# Nanobody variants against a DUF2188 domain-containing protein

The target is a DUF2188 domain-containing protein from Acetobacteraceae, possibly just one domain of it. Its binding site combines a partly hydrophobic helix with neighbouring loops and strands.

Target sequence: MIASRPVDIGGRFVGVAVSSHGGWRFKAVDPVVDDIDGARFDSPAEAARVARLVVQRAQDWVPAAQA

Starting nanobody (VHH): EVQLVESGGGLVQPGGSLRLSCAASGFNILDAPSIHWVRRAPGKGEELVARIFVLANATYYADSVKGRFTISADISKNTAYLQMNSLRVEDTAVYYCARSAYYYDGGRYYPYLDHWGQGTLVTVSS

Here is the predicted structure of the unmutated complex.
Amino acid sequence: MIASRPVDIGGRFVGVAVSSHGGWRFKAVDPVVDDIDGARFDSPAEAARVARLVVQRAQDWVPAAQA
Amino acid sequence: EVQLVESGGGLVQPGGSLRLSCAASGFNILDAPSIHWVRRAPGKGEELVARIFVLANATYYADSVKGRFTISADISKNTAYLQMNSLRVEDTAVYYCARSAYYYDGGRYYPYLDHWGQGTLVTVSS
Repeated sequence: MIASRPVDIGGRFVGVAVSSHGGWRFKAVDPVVDDIDGARFDSPAEAARVARLVVQRAQDWVPAAQA
Repeated sequence: EVQLVESGGGLVQPGGSLRLSCAASGFNILDAPSIHWVRRAPGKGEELVARIFVLANATYYADSVKGRFTISADISKNTAYLQMNSLRVEDTAVYYCARSAYYYDGGRYYPYLDHWGQGTLVTVSS
């Protein structure tokens, strides 16, 4: 049976973890997490943990000024 | 100064292997959003080949290379790699590594590739 779990970070829906071949595959919906679209994880909880790291990284990697 | 320097390209026969390197300086690849390998062949646009979020070792591969290519990183050398096995003539291209950064439009964060290397040519030919 195929299962899916929505992934929310800070109340914002960013993607879905979908069961696949003994693991989970992440489907990005919000562009903030596009860099992990299609990645595989051992669990939806692990997918959510990694997605949170990506969101935090995005906030840190917006240049203050474009020179 | 941020730089990405590709190496490892060359001429190889179909079925052969090559390993490309992307040496980063001016930033730590462990701290960056992601590292991408992109290729460009004549008559074809740019194609994302593989990408890695190094901190979590989260990887993605284009369907055209899945099972044949492997992206990896060596944090101690600040270098990303693309191992290319079972090469085909259609893999012929200039291969670039690039780093993502983010643009914030007031509502959402969008990744984009803000620094690119010079490229390394891979020619697969009998």

All structures and binding outcomes here come from computation, not experiment. Numbering runs sequentially along each chain and follows no antibody scheme. Each variant is made from, and compared with, the running best, initially the starting nanobody.

## 1. Ala32→Glu + Tyr112→Thr

Binder Ala32 in CDR1 rests on target Trp61 and hydrogen-bonds through its backbone to Arg57, while Tyr112 in CDR3 grazes target Pro63 and Gln66. The pair is predicted to be harmful. Glu32 only brushes its partners, Thr112 has no lasting contact, and several CDR1 contacts with Trp61 disappear, although binder Ala101 gains one. A larger, charged side chain may unseat CDR1.

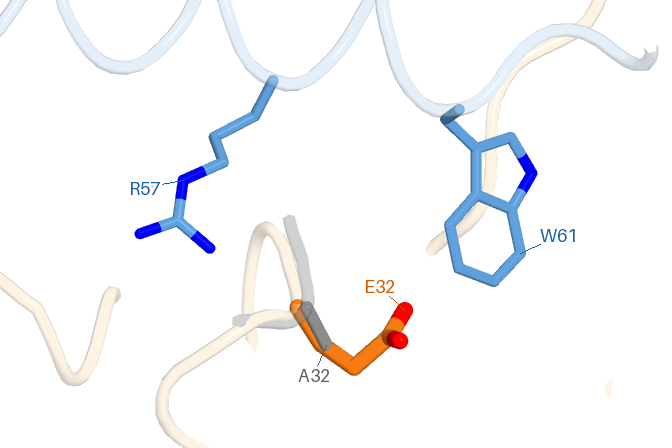
Ala32→Glu beside target Arg57 and Trp61, with the old side chain gray, the new one orange and target residues blue. Dashes in these pictures mark polar contacts in a single prediction; a bond that most other predictions lack is treated as absent in the text.

## 2. Leu55→Trp + Tyr102→Trp

Binder Leu55 in CDR2 contacts target Leu53. Tyr102 in CDR3 lies against target Val32, Ala58 and Trp61 and hydrogen-bonds to the backbones of Val32 and Trp61. Predicted binding is weaker. No reliable binding arrangement emerges, but the tryptophans may be too bulky to fit along the helix.

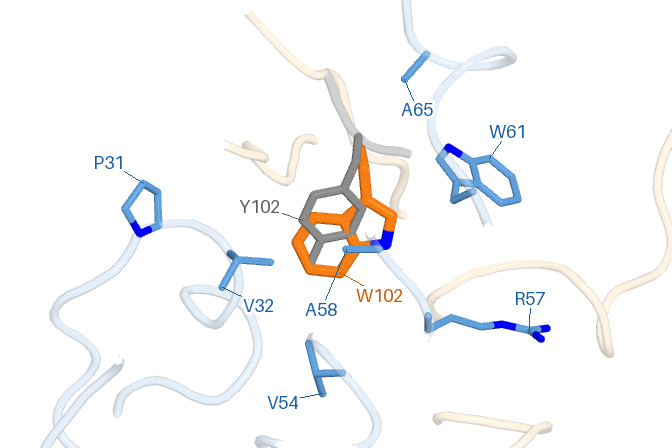
Tyr102→Trp near target Val32, Ala58 and Trp61.

## 3. Phe53→Asp + Tyr102→Glu + Tyr109→Asn

Binder Phe53 in CDR2 covers target Ile36, Val50, Leu53 and Val54. Both CDR3 tyrosines hydrogen-bond to the backbone of target Val32 and contact target Ala58. The variant is predicted to be very harmful. Its placement is uncertain, but trading aromatic rings for small polar groups probably leaves these hydrophobic surfaces without suitable partners.

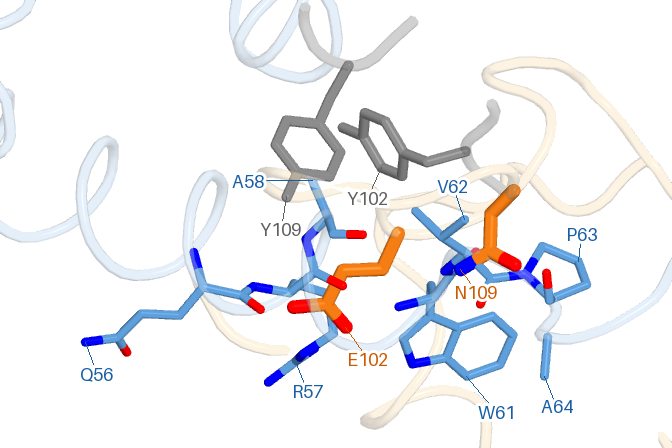
Tyr102→Glu + Tyr109→Asn, overlaid on the earlier pose, near target Ala58, Trp61 and Val62.

## 4. Leu55→Glu + Tyr102→Val + Arg108→Trp

Binder Leu55 touches target Leu53, and Tyr102 bonds to target Val32. Arg108 in CDR3 forms a salt bridge with target Asp30, close to the like-charged Arg12. Predicted binding is much weaker, and the new contacts are unresolved. Losing the tyrosine's hydroxyl, its ring or the salt bridge could each contribute.

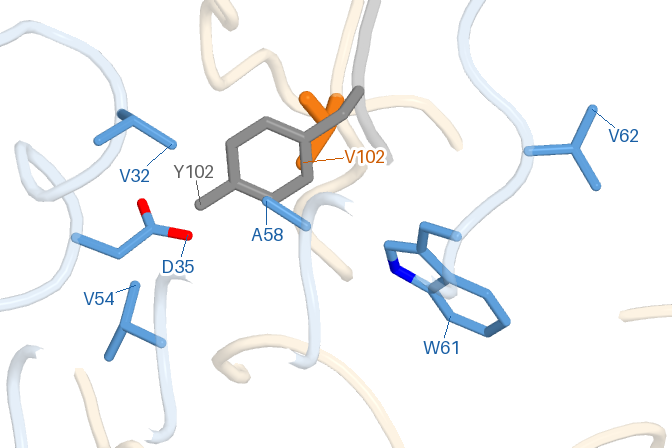
Tyr102→Val near target Val32, Ala58 and Trp61.

## 5. Arg51→Ser + Arg99→Glu + Arg108→Lys

Binder Arg51 in CDR2 hydrogen-bonds to the backbone of target Asp34, Asp35 and Asp37. In CDR3, Arg99 lies on target Trp61 and Arg108 pairs with target Asp30. These substitutions are predicted to be very harmful. The complex cannot be modelled reliably, but serine is probably too short to reach the acidic loop, and less positive charge may suit it poorly.

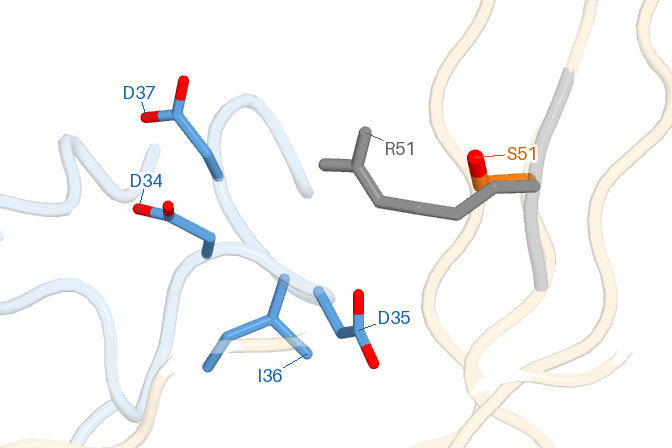
Arg51→Ser, overlaid on the earlier pose, beside target Asp34, Asp35 and Asp37.

## 6. Phe27→Tyr + Pro33→Arg

Both CDR1 residues contact target Trp61, and Pro33 also meets target Arg57. The result is weaker predicted binding. Arg33 still touches Trp61, but Tyr27 does not, and binder Leu30 and Asp31 lose their backbone hydrogen bonds. The rigid proline may help shape CDR1, and arginine could also repel Arg57.

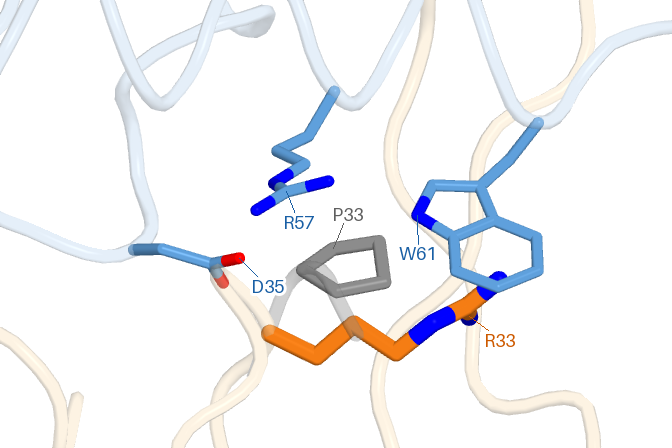
Pro33→Arg with target Asp35, Arg57 and Trp61.

## 7. Phe53→Thr + Leu55→Asp + Ala56→Lys

Between them, these CDR2 residues cover Val50, Leu53 and Val54 on the target helix, along with Ile36. Binding is predicted to be much weaker. No dependable structure results, though burying polar and charged groups against this hydrophobic patch is likely to be costly.

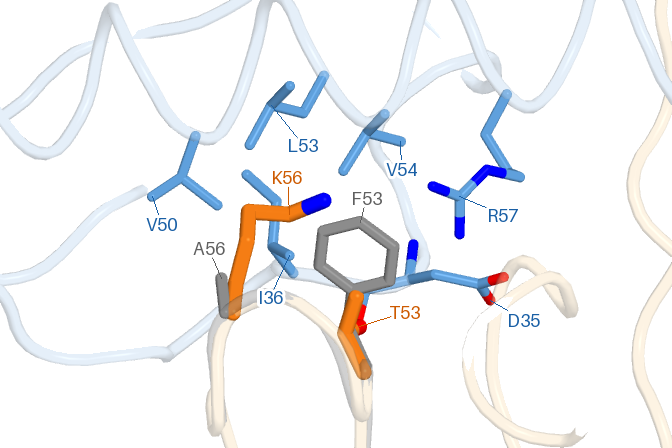
Phe53→Thr + Ala56→Lys, overlaid on the earlier pose, near target Val50, Leu53 and Val54.

## 8. Ala56→Val + Tyr102→Ile

Binder Ala56 contacts target Val50, while Tyr102 links target Val32 with Ala58 and Trp61. The change is predicted to be very harmful, and the binder's position becomes uncertain. Isoleucine offers neither a flat ring nor a hydroxyl, so hydrophobicity alone may not suffice at position 102. Crowding by Val56 is also possible.

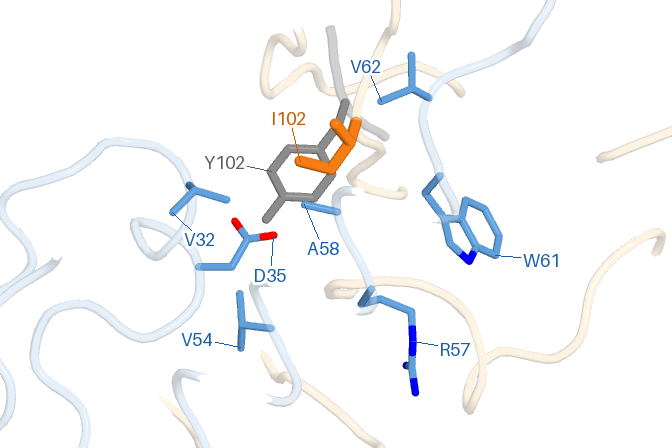
Tyr102→Ile, overlaid on the earlier pose, near target Val32, Ala58 and Trp61.

## 9. Pro33→Phe + Ser34→His + Leu55→Trp

In CDR1, Pro33 sits against target Arg57 and Trp61, and Ser34 hydrogen-bonds to target Asp35. Binder Leu55 meets target Leu53. Predicted binding is far weaker, with no trustworthy picture of the contacts. Every replacement is larger, which suggests overcrowding.

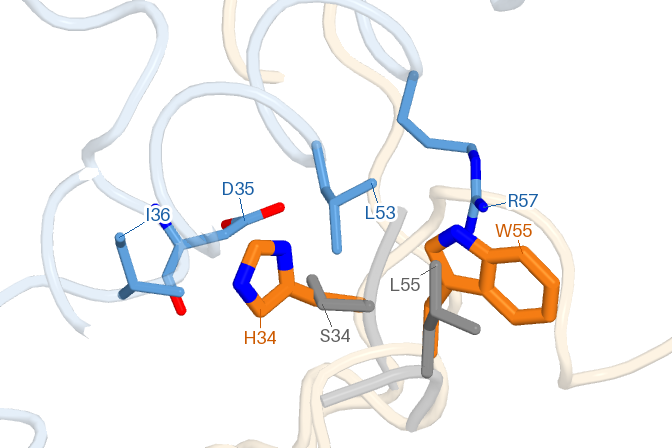
Leu55→Trp + Ser34→His, overlaid on the earlier pose, near target Asp35, Leu53 and Arg57.

## 10. Asp31→Leu + Ala101→Gly + Tyr110→His

The backbone of binder Asp31 in CDR1 bonds to target Arg57 and Trp61. In CDR3, Ala101 grazes Trp61 and Tyr110 rests on target Pro31. The combination is predicted to be helpful and becomes the running best.

Leu31 keeps the Arg57 bond, Gly101 and His110 keep their partners, and binder Pro111 gains target Asp35. Several contacts with Trp61 vanish, including the backbone bond from binder Tyr102. The contacts do not explain the gain, and no single substitution can be credited.

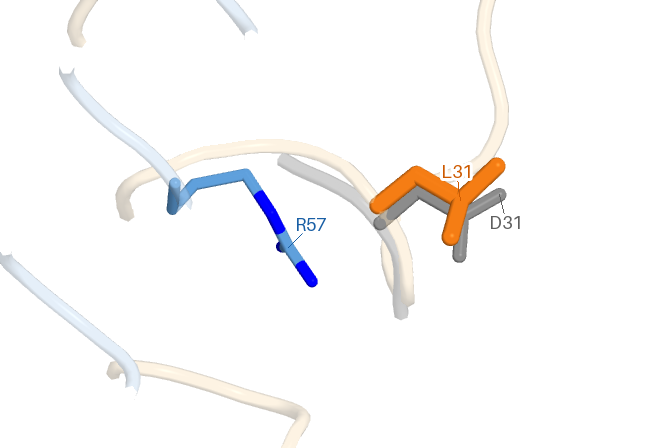
Asp31→Leu beside target Arg57.

## 11. Ile29→Val + Phe53→Leu + Ala58→Val

Binder Ile29 in CDR1 has no stable target contact. In CDR2, Phe53 covers the hydrophobic patch and Ala58 touches target Phe41. The variant is predicted to be harmless but no better, so the running best stays. Binder Leu53 only skims the patch, Val58 keeps Phe41, and some contacts with target Arg57 and Asp34 are lost. The ring at position 53 appears dispensable, unless another substitution compensates.

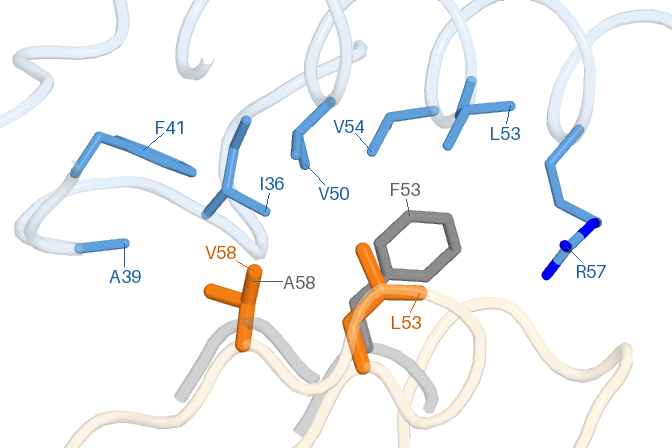
Phe53→Leu + Ala58→Val near target Ile36, Phe41, Val50 and Val54.

## 12. Ser34→Asn + Arg99→Leu + Tyr102→Val

Binder Ser34 bonds to target Asp35, Arg99 contacts target Trp61, and Tyr102 bonds to the backbone of target Val32. Much weaker binding is predicted, and the interface is poorly defined. Tyr102→Val is shared with variant 4, making it a plausible cause, though neither variant isolates it.

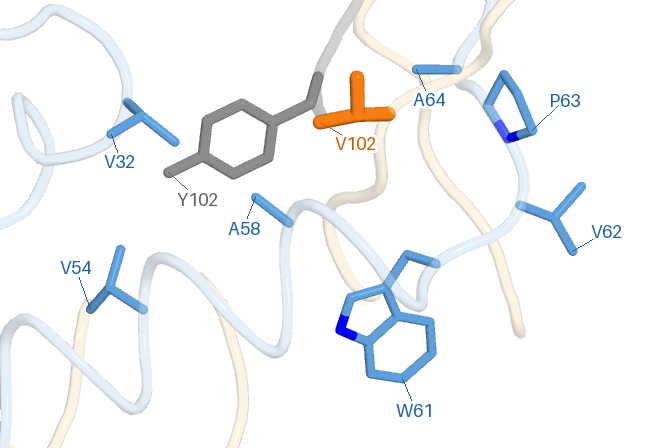
Tyr102→Val among target Val32, Val54, Ala58 and Trp61.

## 13. Leu30→Asp + Ala56→Phe

Binder Leu30 in CDR1 bonds through its backbone to target Arg57, and Ala56 sits on target Val50. The pair is predicted to be harmful. The backbone bond survives and Phe56 reaches target Val50 and Leu53, but binder Phe53 and Leu55 lose their contacts there. The new ring seems to displace its neighbours.

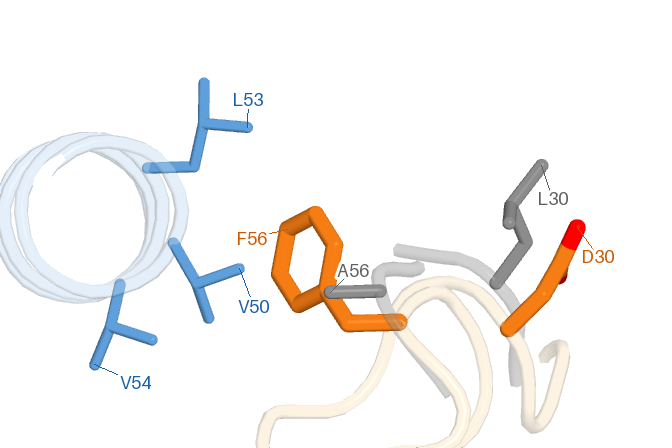
Ala56→Phe + Leu30→Asp, shown with target Val50, Leu53 and Val54.

## 14. Asn28→Thr + Ala58→Val + Asp105→Ser

Binder Ala58 contacts target Phe41, whereas Asn28 in CDR1 and Asp105 in CDR3 have no consistent partners. Predicted binding is stronger, and all three substitutions join the running best. Val58 touches target Val50 as well as Phe41, while Thr28 and Ser105 stay unengaged. Extra hydrophobic packing may help, but variant 11 includes the same valine with no net gain, so the accompanying changes may matter too.

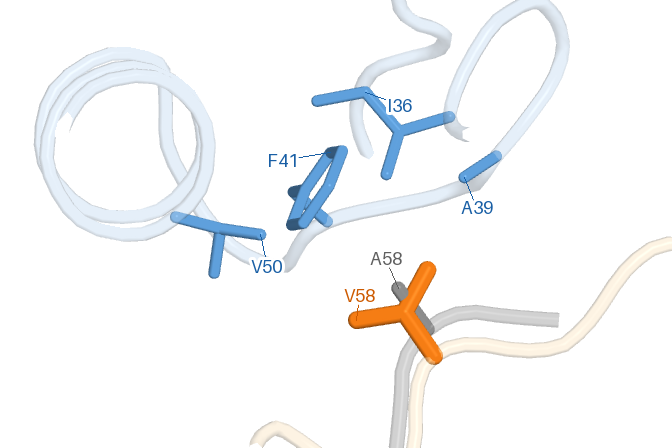
Ala58→Val beside target Ile36, Ala39, Phe41 and Val50.

## 15. Phe53→Leu + Ser100→Gly

Binder Phe53 now lies on target Val50, Leu53 and Val54, and Ser100 in CDR3 hydrogen-bonds to target Asp35. The pair is predicted to be helpful and is carried into the running best.

Binder Leu53 settles against Asp35, and Gly100 has no stable contact. Binder Arg51 gains a salt bridge with Asp35, Leu55 reaches target Arg57, and Val58 meets target Ile36, while some CDR1 contacts lapse. The smaller residues may let CDR2 reseat and free Asp35 for the arginine. Given variant 11, any benefit from the leucine probably depends on its surroundings.

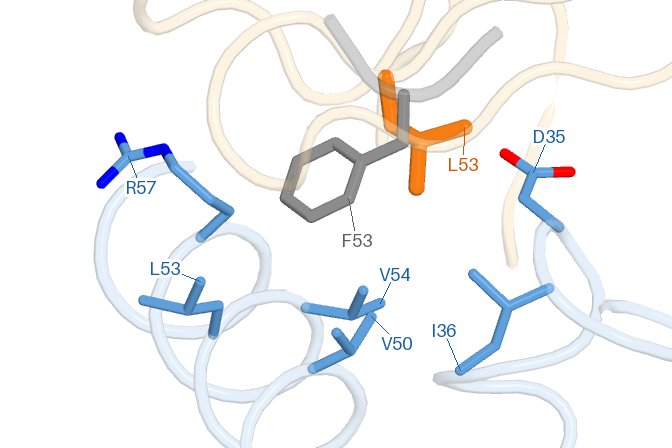
Phe53→Leu near target Asp35, Ile36, Val50 and Val54.

## 16. Ala32→Arg + Arg51→Met + Asp114→Glu

Binder Ala32 and the CDR3 residue Asp114 only brush target Trp61, while Arg51 holds target Asp35 by a salt bridge and hydrogen bonding. Predicted binding is much weaker, and the binder cannot be placed with confidence. Methionine is long but uncharged, so losing the Asp35 pairing is a likely cause. Bulk at binder position 32 may add to it.

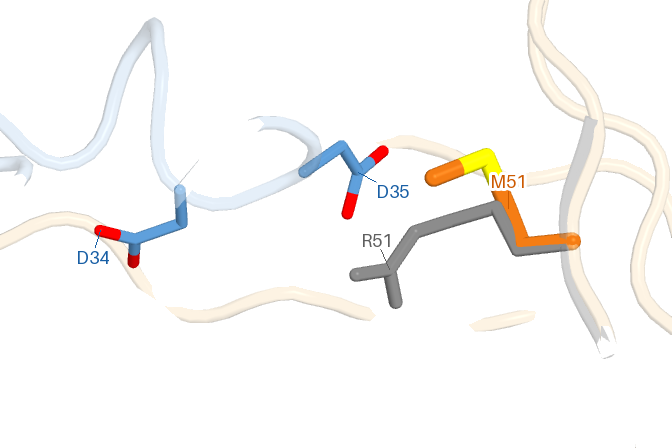
Arg51→Met, overlaid on the earlier pose, beside target Asp34 and Asp35.

## 17. Leu31→Asp + Val58→Ala + Gly101→Ala

Each substitution restores a starting residue. Binder Leu31 bonds through its backbone to target Arg57, Val58 contacts target Ile36, and Gly101 grazes target Trp61. The reversal is predicted to be very harmful. Asp31 keeps the bond and Ala101 presses on Trp61, but binder Ala58 loses contact and Tyr104 leaves target Ala67. Lost packing at position 58 may contribute, as may a less flexible CDR3, but the effects cannot be separated.

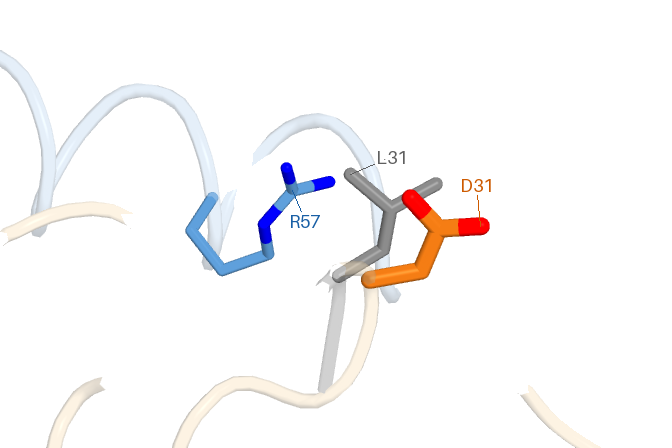
Leu31→Asp beside target Arg57.

## 18. Pro33→Val + Arg99→His + Tyr102→Phe

Binder Pro33 and Arg99 both rest on target Trp61, and Tyr102 contacts target Val32 and Ala58. Binding is predicted to be far weaker, with the geometry left in doubt. Phenylalanine keeps the ring but lacks the hydroxyl for bonding to the Val32 backbone. That loss may matter, though disturbed packing around Trp61 could equally be responsible.

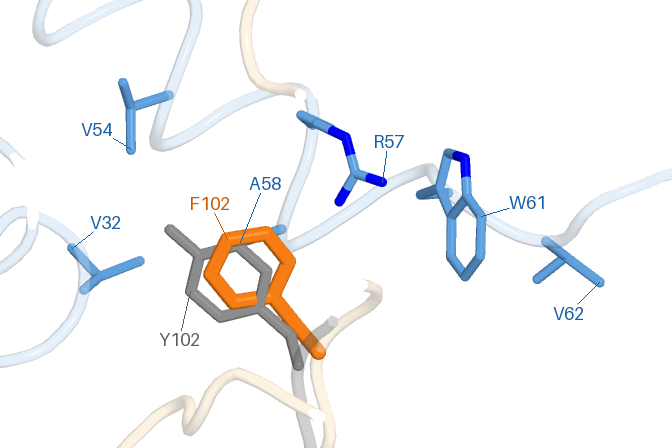
Tyr102→Phe near target Val32, Ala58 and Trp61.

## 19. Arg51→Asn + Tyr103→Glu

Binder Arg51 pairs with target Asp35, and Tyr103 in CDR3 lightly touches target Val62. The substitutions are predicted to be very harmful, and the new contacts cannot be assigned. Like serine and methionine, asparagine lacks arginine's charge and reach, which the acidic loop appears to favor. The added glutamate may also contribute.

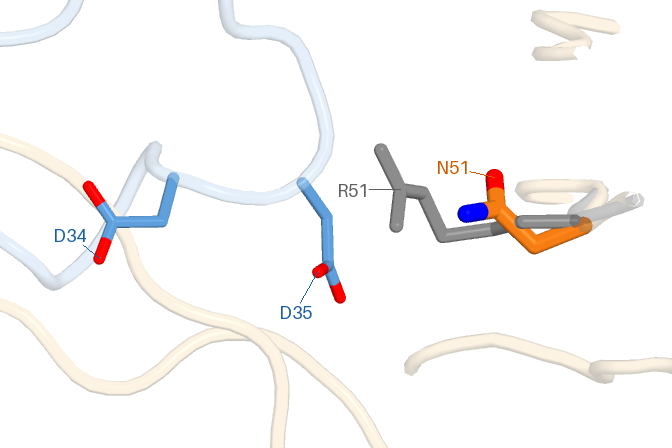
Arg51→Asn, overlaid on the earlier pose, beside target Asp34 and Asp35.

## The overall best design

Variant 15 is the overall best: EVQLVESGGGLVQPGGSLRLSCAASGFTILLAPSIHWVRRAPGKGEELVARILVLANVTYYADSVKGRFTISADISKNTAYLQMNSLRVEDTAVYYCARGGYYYSGGRYHPYLDHWGQGTLVTVSS

It carries Asn28→Thr + Asp31→Leu + Phe53→Leu + Ala58→Val + Ser100→Gly + Ala101→Gly + Asp105→Ser + Tyr110→His. Its predicted binding is much stronger than that of the starting nanobody, and its interface is modelled with confidence.

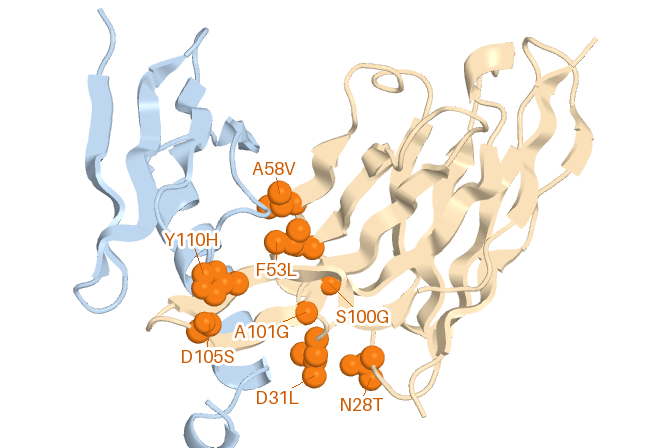
The whole final complex, with the target pale blue, the binder pale orange and side chains that differ from the start as orange spheres.

## What this target wants from a binder

At the target's acidic loop, the predictions favor arginine at binder position 51, paired with target Asp35, alongside a small hydrogen-bond donor, Ser34. In CDR3 they favor keeping Tyr102 and Tyr109, which bond to the backbone of target Val32 and lie against the helix. Every variant replacing Arg51 or Tyr102 has weaker predicted binding, though each also carries other substitutions.

Around this core, the predictions favor modest hydrophobic side chains in CDR2: leucine at 53 and 55, alanine at 56 and valine at 58. Binder Pro33 and Arg99 hold target Trp61, while Arg108, His110 and Pro111 cover target Pro31. Leucine at binder position 31 and glycines at 100 and 101 are favored within the combinations tried.

The predictions argue against charged residues facing the hydrophobic helix, bulky rings at binder positions 55 and 56, and larger side chains at 32 to 34. Even conservative changes at binder positions 51 and 102 call for caution.